The target was the bacterial hydroxyphenylacetyl-CoA thioesterase PaaI, represented by this sequence: MFDRDTASKALGIELLDAGNGEATLRMRVTGDMLNGHAMTHGGYVFMLADTAFACACNSHGPVTVAAGADISFVRPTKAGDVLMAYAKERVTRGRSGLYDVTVTCEGDVVAEFRGRSRTIGERAS

The starting design was a minibinder of 63 residues: SDDVVENDGYRVARDRDADGQPVVYMRNLRTDETVTVVINDEIDDEDFRVFALAFARRYGFLE

Computed backbone of the complex, before any changes:
Amino acid sequence: MFDRDTASKALGIELLDAGNGEATLRMRVTGDMLNGHAMTHGGYVFMLADTAFACACNSHGPVTVAAGADISFVRPTKAGDVLMAYAKERVTRGRSGLYDVTVTCEGDVVAEFRGRSRTIGERAS
Amino acid sequence: SDDVVENDGYRVARDRDADGQPVVYMRNLRTDETVTVVINDEIDDEDFRVFALAFARRYGFLE
Repeated sequence: MFDRDTASKALGIELLDAGNGEATLRMRVTGDMLNGHAMTHGGYVFMLADTAFACACNSHGPVTVAAGADISFVRPTKAGDVLMAYAKERVTRGRSGLYDVTVTCEGDVVAEFRGRSRTIGERAS
Repeated sequence: SDDVVENDGYRVARDRDADGQPVVYMRNLRTDETVTVVINDEIDDEDFRVFALAFARRYGFLE
């Protein structure tokens, strides 16, 4: 799944580990990601978190997509920062799942994301 | 509109939900699937445009 994600790879998003409803990803903030105040646009932080969510919910095998999400931006980041995204499954029920993603920089939380997933390609085992 | 980014594959809009929370709403116009993201802060015009482009690139529109 991540291997075919050319948009995420173009941003330098790296998959470090995925499995069992979890995923760990990394992204370095580049100058091209900054707003006029030299802070990272939230859209790039969202994309990192959403990619981590996608990797986690698809880690079981069946094709699974986002049904919705919420994100809170806790603190700004800047060029050169290395962001880590840690996605964890909270609960699954039938075709639906709930996942939390925490994005950190040097261990400090920079964003919190919650995603709702829906399995669409195969029935749940 | 400054609140909508659209082409023939997708529509991304910013709006507010019934509780007044900022949301970004994307519809995949080929599948009619929708994704709503609640943003727990205000987003300005520059951030919205970047968010919309990130959404469009992420969810399967041609590169």

The site combined a target strand, running from A66 to F73, with the helix carrying F46, M47 and D50 and the loop residue H41. The binder's fourth strand paired with the target strand through backbone hydrogen bonds, while its helix lay against the target helix. All structures were predicted, and every outcome was computed from them rather than measured. Each mutant was compared with the best design so far, the template, which changed only when a mutant outranked it.

The first mutant combined V to T at position 38 with F to W at position 51. V38 paired with the target strand and touched D70, while F51 rested on target G42, G43 and F46. Predicted affinity rose, and this mutant became the template. T38 kept valine's contacts, whereas W51 also reached target F73, and binder N40 rearranged its hydrogen bonds. The larger ring probably filled more of the space beside the glycines, although neither substitution was tested alone.

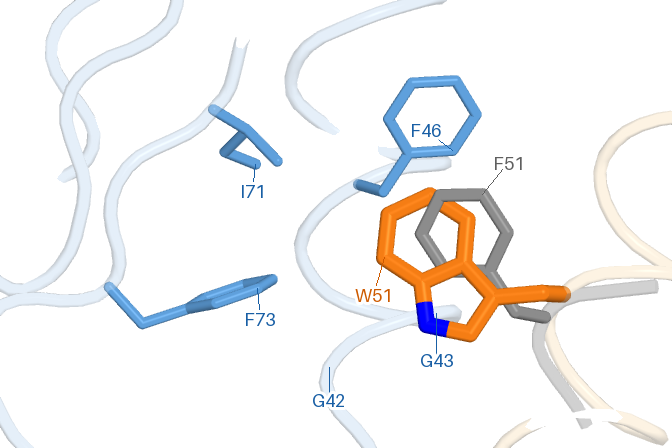
F to W at position 51 beside target G42, G43, F46 and F73, with the old side chain gray, the new one orange and target residues blue. Each close-up shows one of several predicted models, with close polar atoms joined by dashes; the text follows the consensus of the predictions, so the two can differ.

Next came T to S at position 36 and D to N at position 47. T36 made a backbone hydrogen bond with target A69, and D47 bonded to target H41. The mutant ranked worse. Both bonds survived, so the contacts did not explain the result; serine's lower strand propensity or the missing charge may have mattered.

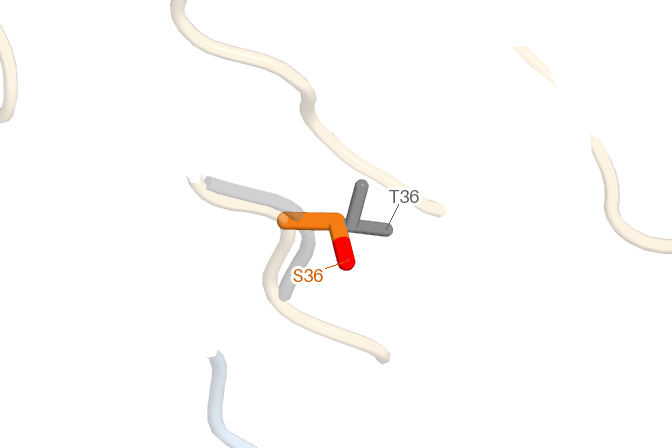
T to S at position 36, with no target residue near enough to draw.

R to E at position 57 was paired with R to K at position 58. R57 lay against target A7 and M47, and R58 formed a salt bridge with target D50. Predicted binding was much weaker. E57 made no stable contact, and K58 turned to target D5, S8 and T51. Abandoning D50 while bringing a negative charge near an acidic patch plausibly accounted for the loss.

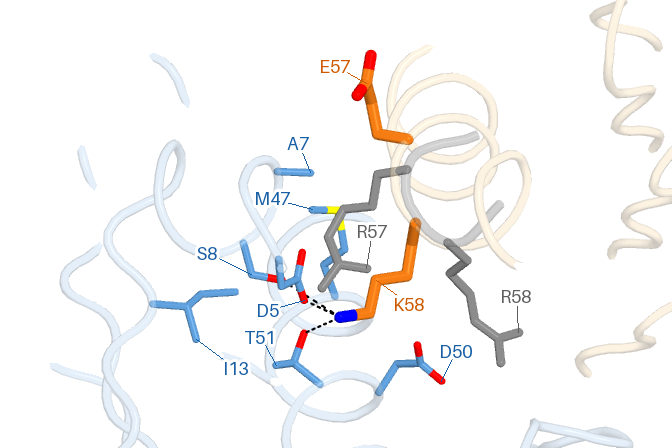
R to E at position 57 and R to K at position 58, near target D5, A7, M47 and D50.

Another mutant carried D to N at position 17, away from the interface, and D to V at position 41, where the aspartate only grazed target F73. The modelled interaction grew stronger, and both substitutions were kept. N17 remained out of contact, but V41 settled against F73. A nonpolar side chain probably suited that ring better than a carboxylate, though removing negative charge might also have helped.

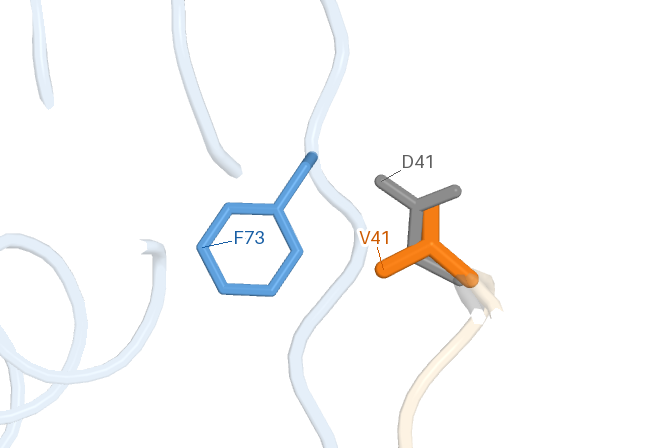
D to V at position 41, beside target F73.

T to K at position 36 was then combined with F to R at position 55. T36 paired with target A69, and F55 touched target F46. Predicted affinity fell sharply, and the complex could not be modelled with confidence. Placing a charge against the aromatic F46 was a likely cause, but K36 could also have disturbed the strand.

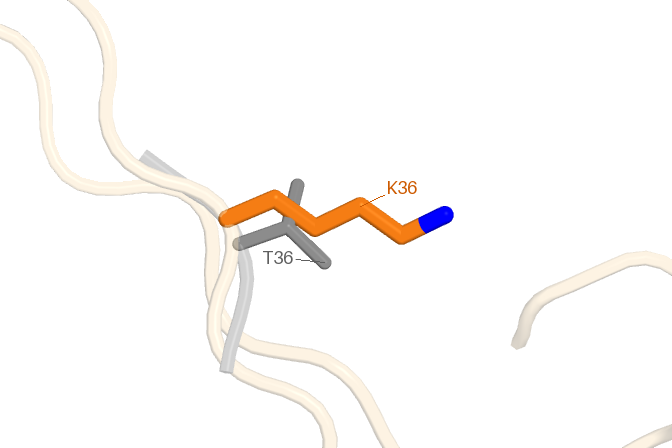
T to K at position 36, with no target residue in drawing range.

The substitutions T to K at position 38 and E to Y at position 46 replaced a strand residue lying over target D70 and a helix residue touching target N35 and H41. This mutant ranked far worse. K38 retained the backbone pairing but formed no salt bridge with D70, while Y46 touched only H41, without glutamate's hydrogen bond. These modest changes left the size of the loss unexplained.

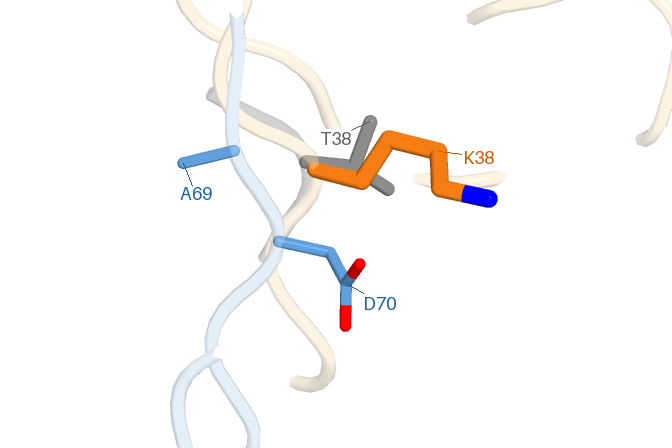
T to K at position 38, beside target A69 and D70.

R to K at position 57, next to target A7 and M47, was tested with L to V at position 62, which had no stable contact. Predicted affinity was essentially unchanged. K57 kept arginine's contacts and added a salt bridge to target D5 and hydrogen bonds to S8 and T51, while V62 reached target A7. Exposed polar contacts may have gained little over the water they displaced.

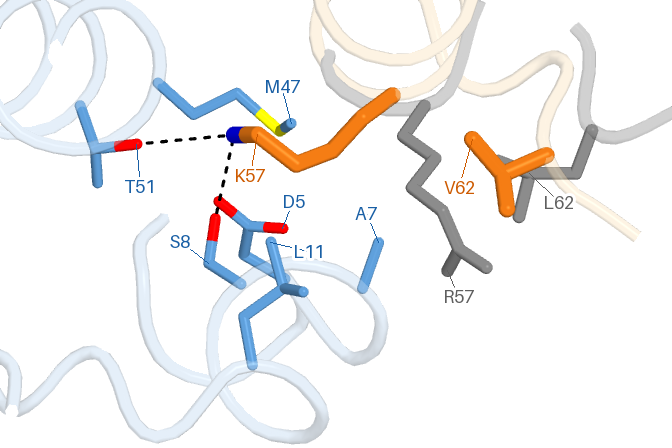
R to K at position 57 and L to V at position 62, near target D5, A7, S8 and M47.

R to K at position 57 recurred alongside Y to N at position 59, whose tyrosine only brushed target D50 and A66. The mutant ranked about level with the template. K57 now touched only A7, and N59 made no stable contact, suggesting that lysine could replace arginine here and that the tyrosine contributed little.

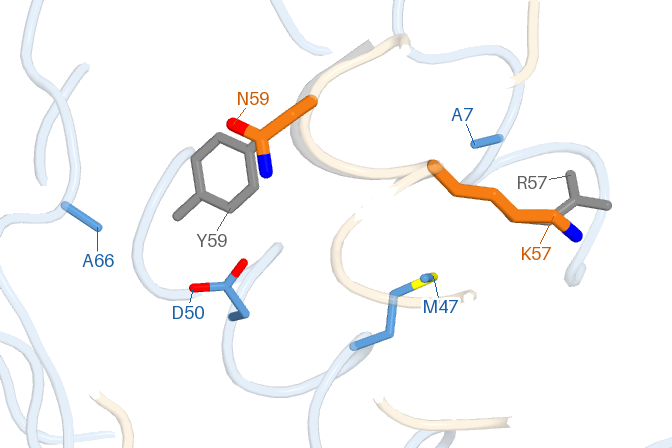
R to K at position 57 and Y to N at position 59, near target A7, M47, D50 and A66.

E to A at position 46 removed the side chain that met target N35 and H41, and L to M at position 62 altered a residue outside the interface. Predicted binding held steady. A46 scarcely reached H41 and M62 stayed out of contact, so the glutamate appeared dispensable in this template.

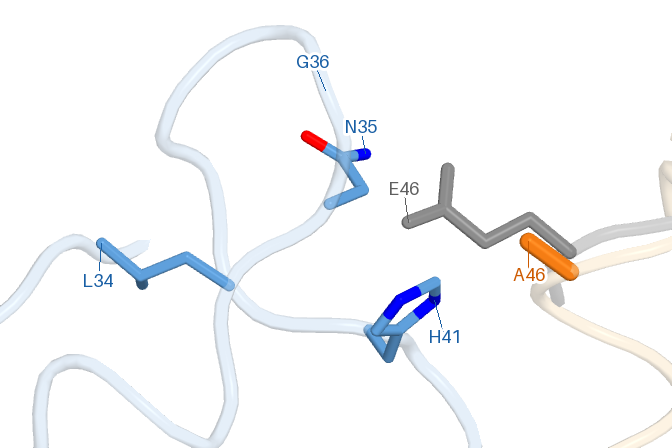
E to A at position 46, near target N35, G36 and H41.

N to R at position 40 accompanied L to P at position 53. N40 touched target S72 and bonded to the backbone of I71 and F73, whereas L53 only skimmed target Y44. The modelled interaction became much weaker, with no reliable placement of the binder. Proline lacks the amide hydrogen that a helix needs, and the long arginine may also have fitted poorly at the strand's end.

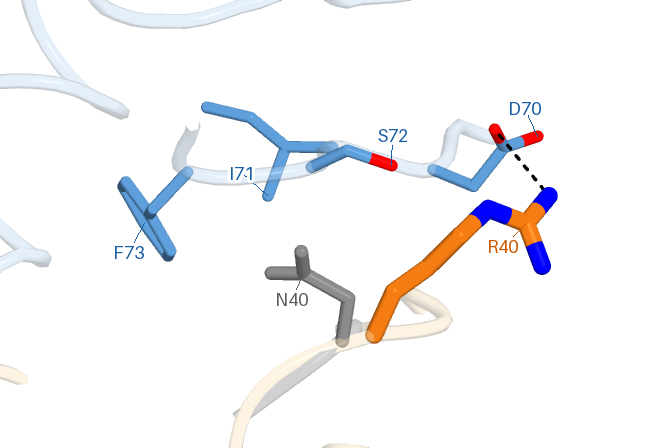
N to R at position 40, beside target I71, S72 and F73.

D to Y at position 47 and L to A at position 53 changed the hydrogen-bond partner of target H41 and the marginal contact with target Y44. Predicted affinity was far lower. Y47 leaned on H41 and G42 without the bond, A53 made no stable contact, and binder E46, V50 and R58 each lost some packing. The bulky ring may have unsettled the helix's fit.

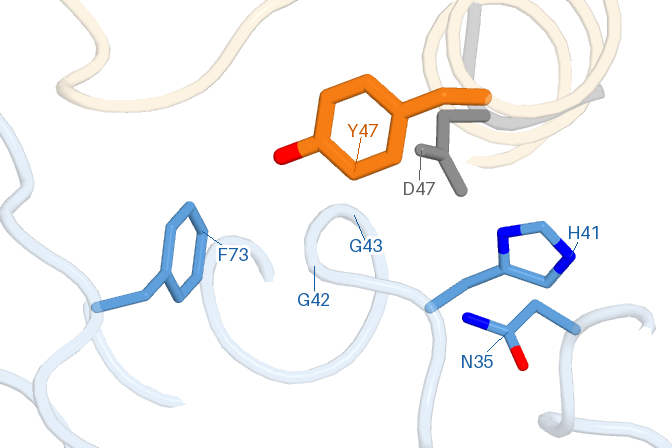
D to Y at position 47, near target H41, G42 and G43.

A to L at position 54 was introduced with Y to E at position 59. A54 barely reached target G43, F46 and M47, and Y59 lay at the margin by target D50 and A66. Predicted affinity was higher, making this the new template. L54 packed against target G43, Y44 and M47, while E59 made no stable contact. Binder M26 and I39 gained contacts with target F46 and I71, though V41 left F73 and R57 drew back from A7. Leucine most likely filled a hydrophobic gap that alanine had left open.

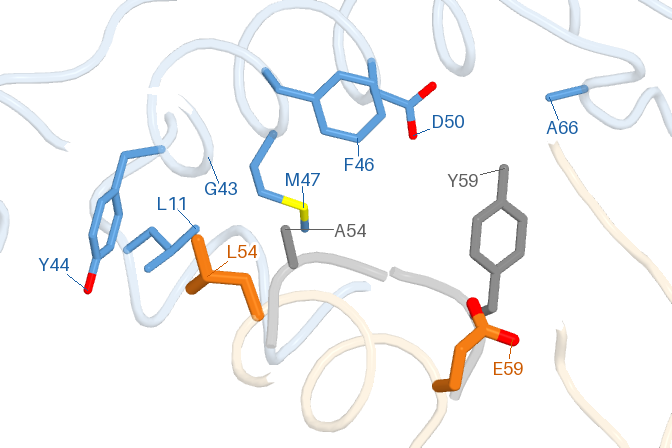
A to L at position 54 and Y to E at position 59, near target G43, Y44, M47 and D50.

The following mutant had V to M at position 37, which sat on target F46 and A69, and R to L at position 57, by now only just touching target A7. It ranked far worse. M37 extended to target D70, I71 and F113, and L57 packed on A7, which binder R58 no longer touched. The added contacts evidently did not help; methionine may have crowded the strand, or the lost positive charge may have mattered.

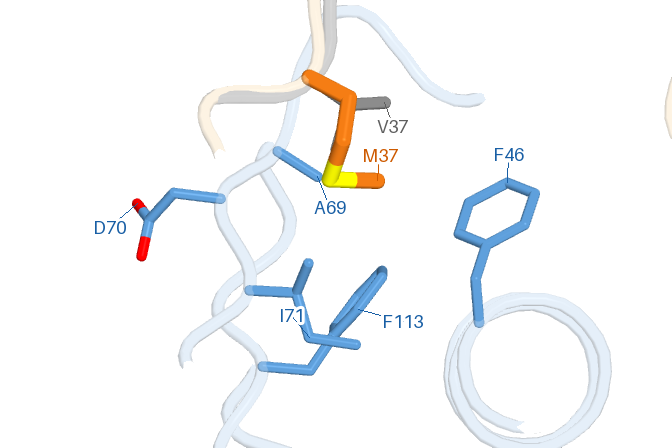
V to M at position 37, among target F46, A69, I71 and F113.

D to H at position 47 and R to N at position 58 replaced the partners of target H41 and D50, respectively. Predicted binding weakened greatly. H47 made only glancing contacts, and N58 offered D50 a neutral hydrogen bond in place of the salt bridge. Either loss could have been responsible.

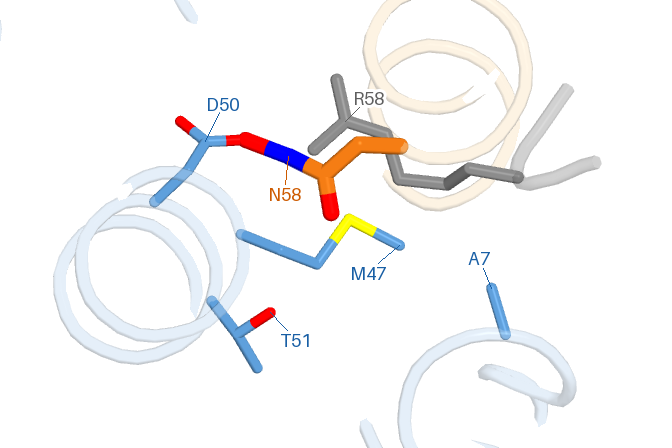
R to N at position 58, near target A7, M47 and D50.

N to L at position 40 was combined with V to A at position 50. N40 bonded to the backbone of target I71 and F73, and V50 covered target H41 and Y44. Predicted affinity dropped steeply. L40 kept the backbone pairing with I71 but lost the bond to F73, A50 no longer reached Y44, and binder W51 lost target G42 and F73. Both substitutions plausibly loosened the packing around the tryptophan.

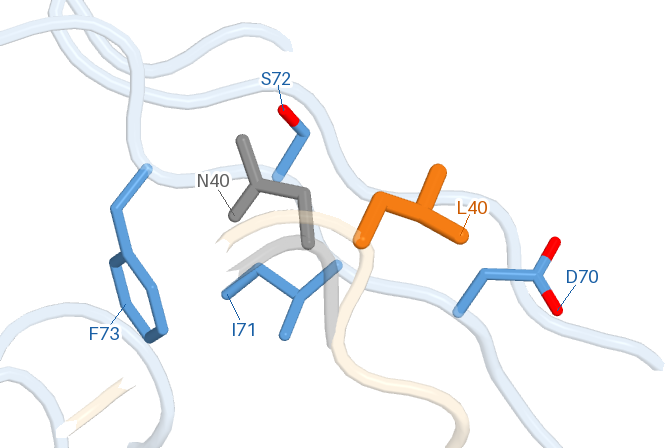
N to L at position 40, beside target D70, I71, S72 and F73.

L to P at position 54 came with R to H at position 58. L54 lay on target G43, Y44 and M47, and R58 on target A7, M47 and D50. The mutant ranked far below the template. The binder shifted, P54 retained only M47, and H58 had no stable partner. A proline-distorted helix and the missing salt bridge were both likely contributors.

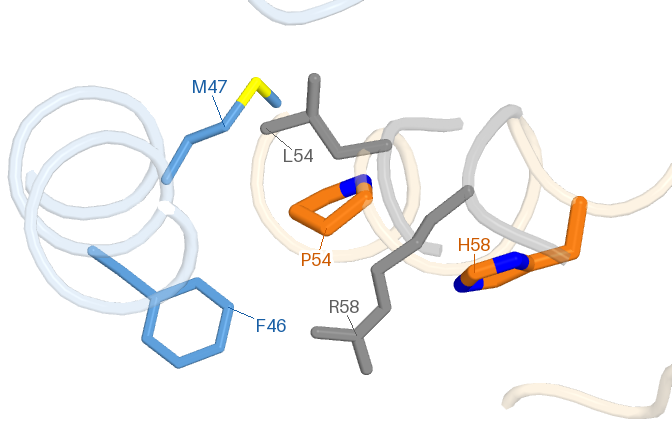
L to P at position 54 and R to H at position 58 near target F46 and M47, with the old binder laid onto the new pose.

N to S at position 40, along target I71 to F73, was paired with E to A at position 46, beside target N35 and H41. The modelled interaction was much weaker. S40 preserved asparagine's contacts, and A46 again hardly touched H41. The earlier tolerance of A46 pointed to serine, but the template had since changed and the contacts offered no clear explanation.

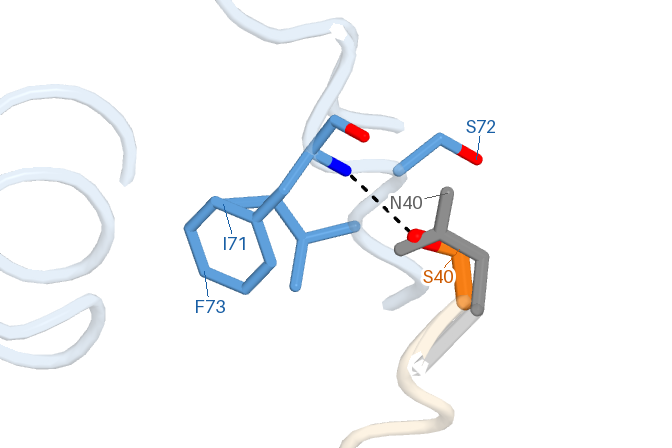
N to S at position 40, beside target I71, S72 and F73.

V to N at position 50 and W to N at position 51 replaced residues that together covered target H41 to Y44, F46 and F73. Predicted affinity fell a long way, and no dependable binding mode emerged. Small polar amides were probably unable to replace the nonpolar surface at the centre of the interface.

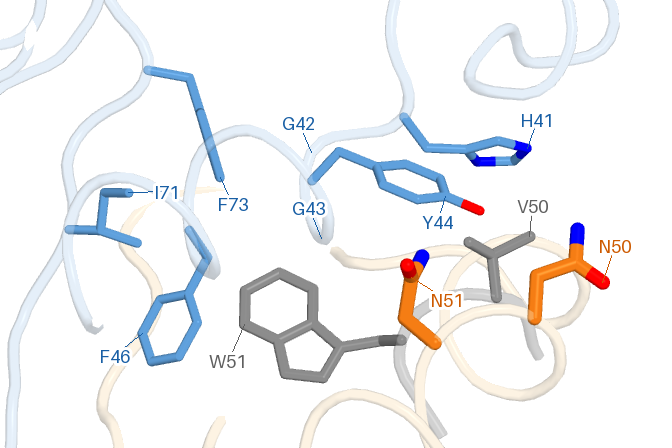
V to N at position 50 and W to N at position 51, near target H41, G42, G43, Y44, F46 and F73.

E to Q at position 46, beside target N35 and H41, was combined with L to F at position 54, over target G43, Y44 and M47. Predicted binding was far weaker. Q46 touched the target loop only lightly. F54 kept leucine's contacts and added target L11, but binder R58 lost its packing on A7 and M47. The ring may have been too large, although its effect was not isolated.

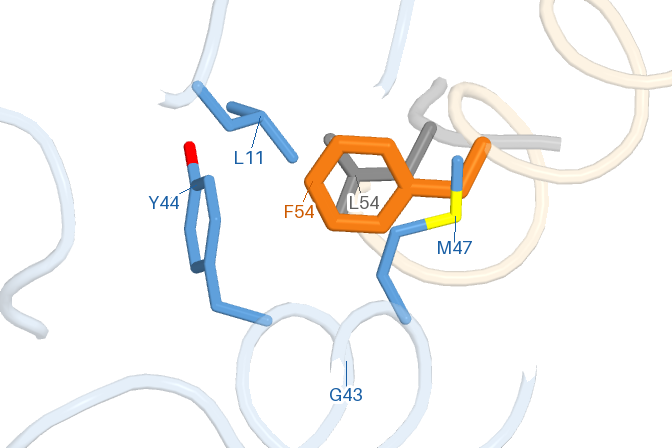
L to F at position 54, among target L11, G43, Y44 and M47.

The best design overall was therefore the template carrying N17, T38, V41, W51, L54 and E59. It ranked far better than the start, and its interface was predicted with confidence: SDDVVENDGYRVARDRNADGQPVVYMRNLRTDETVTVTINVEIDDEDFRVWALLFARREGFLE

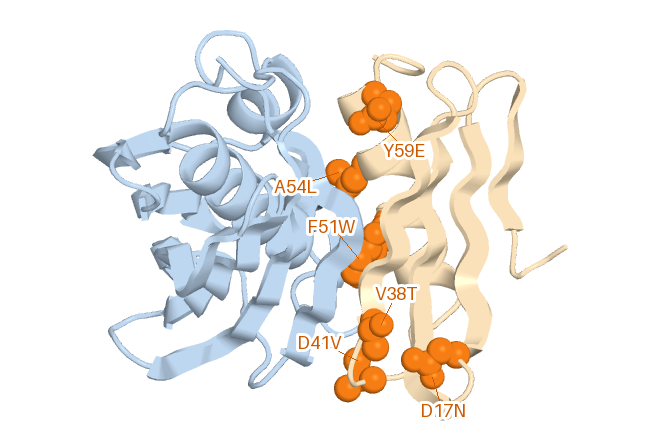
The final complex, with the target pale blue, the binder pale orange and side chains differing from the start shown as orange spheres.

Taken together, the predictions favored a binder strand from V35 to N40 lying along the target strand, with β-branched residues at positions 36 to 39 and asparagine at 40. On the binder helix, they favored a graded hydrophobic surface: valine at 50 against target H41 and Y44, tryptophan at 51 between the target glycines, F46 and F73, and leucine at 54 against target Y44 and M47. Binder D47 and R58 flanked this patch, engaging target H41 and D50, and every mutant that replaced either ranked worse. Binder positions 59 and 62 appeared permissive, and 57 accepted lysine.

The predictions argued against helical prolines, polar or charged replacements at binder positions 50, 51 and 55, and longer side chains along the paired strand or an aromatic ring at 54. Because substitutions always came in pairs, these preferences remained inferences about the individual positions.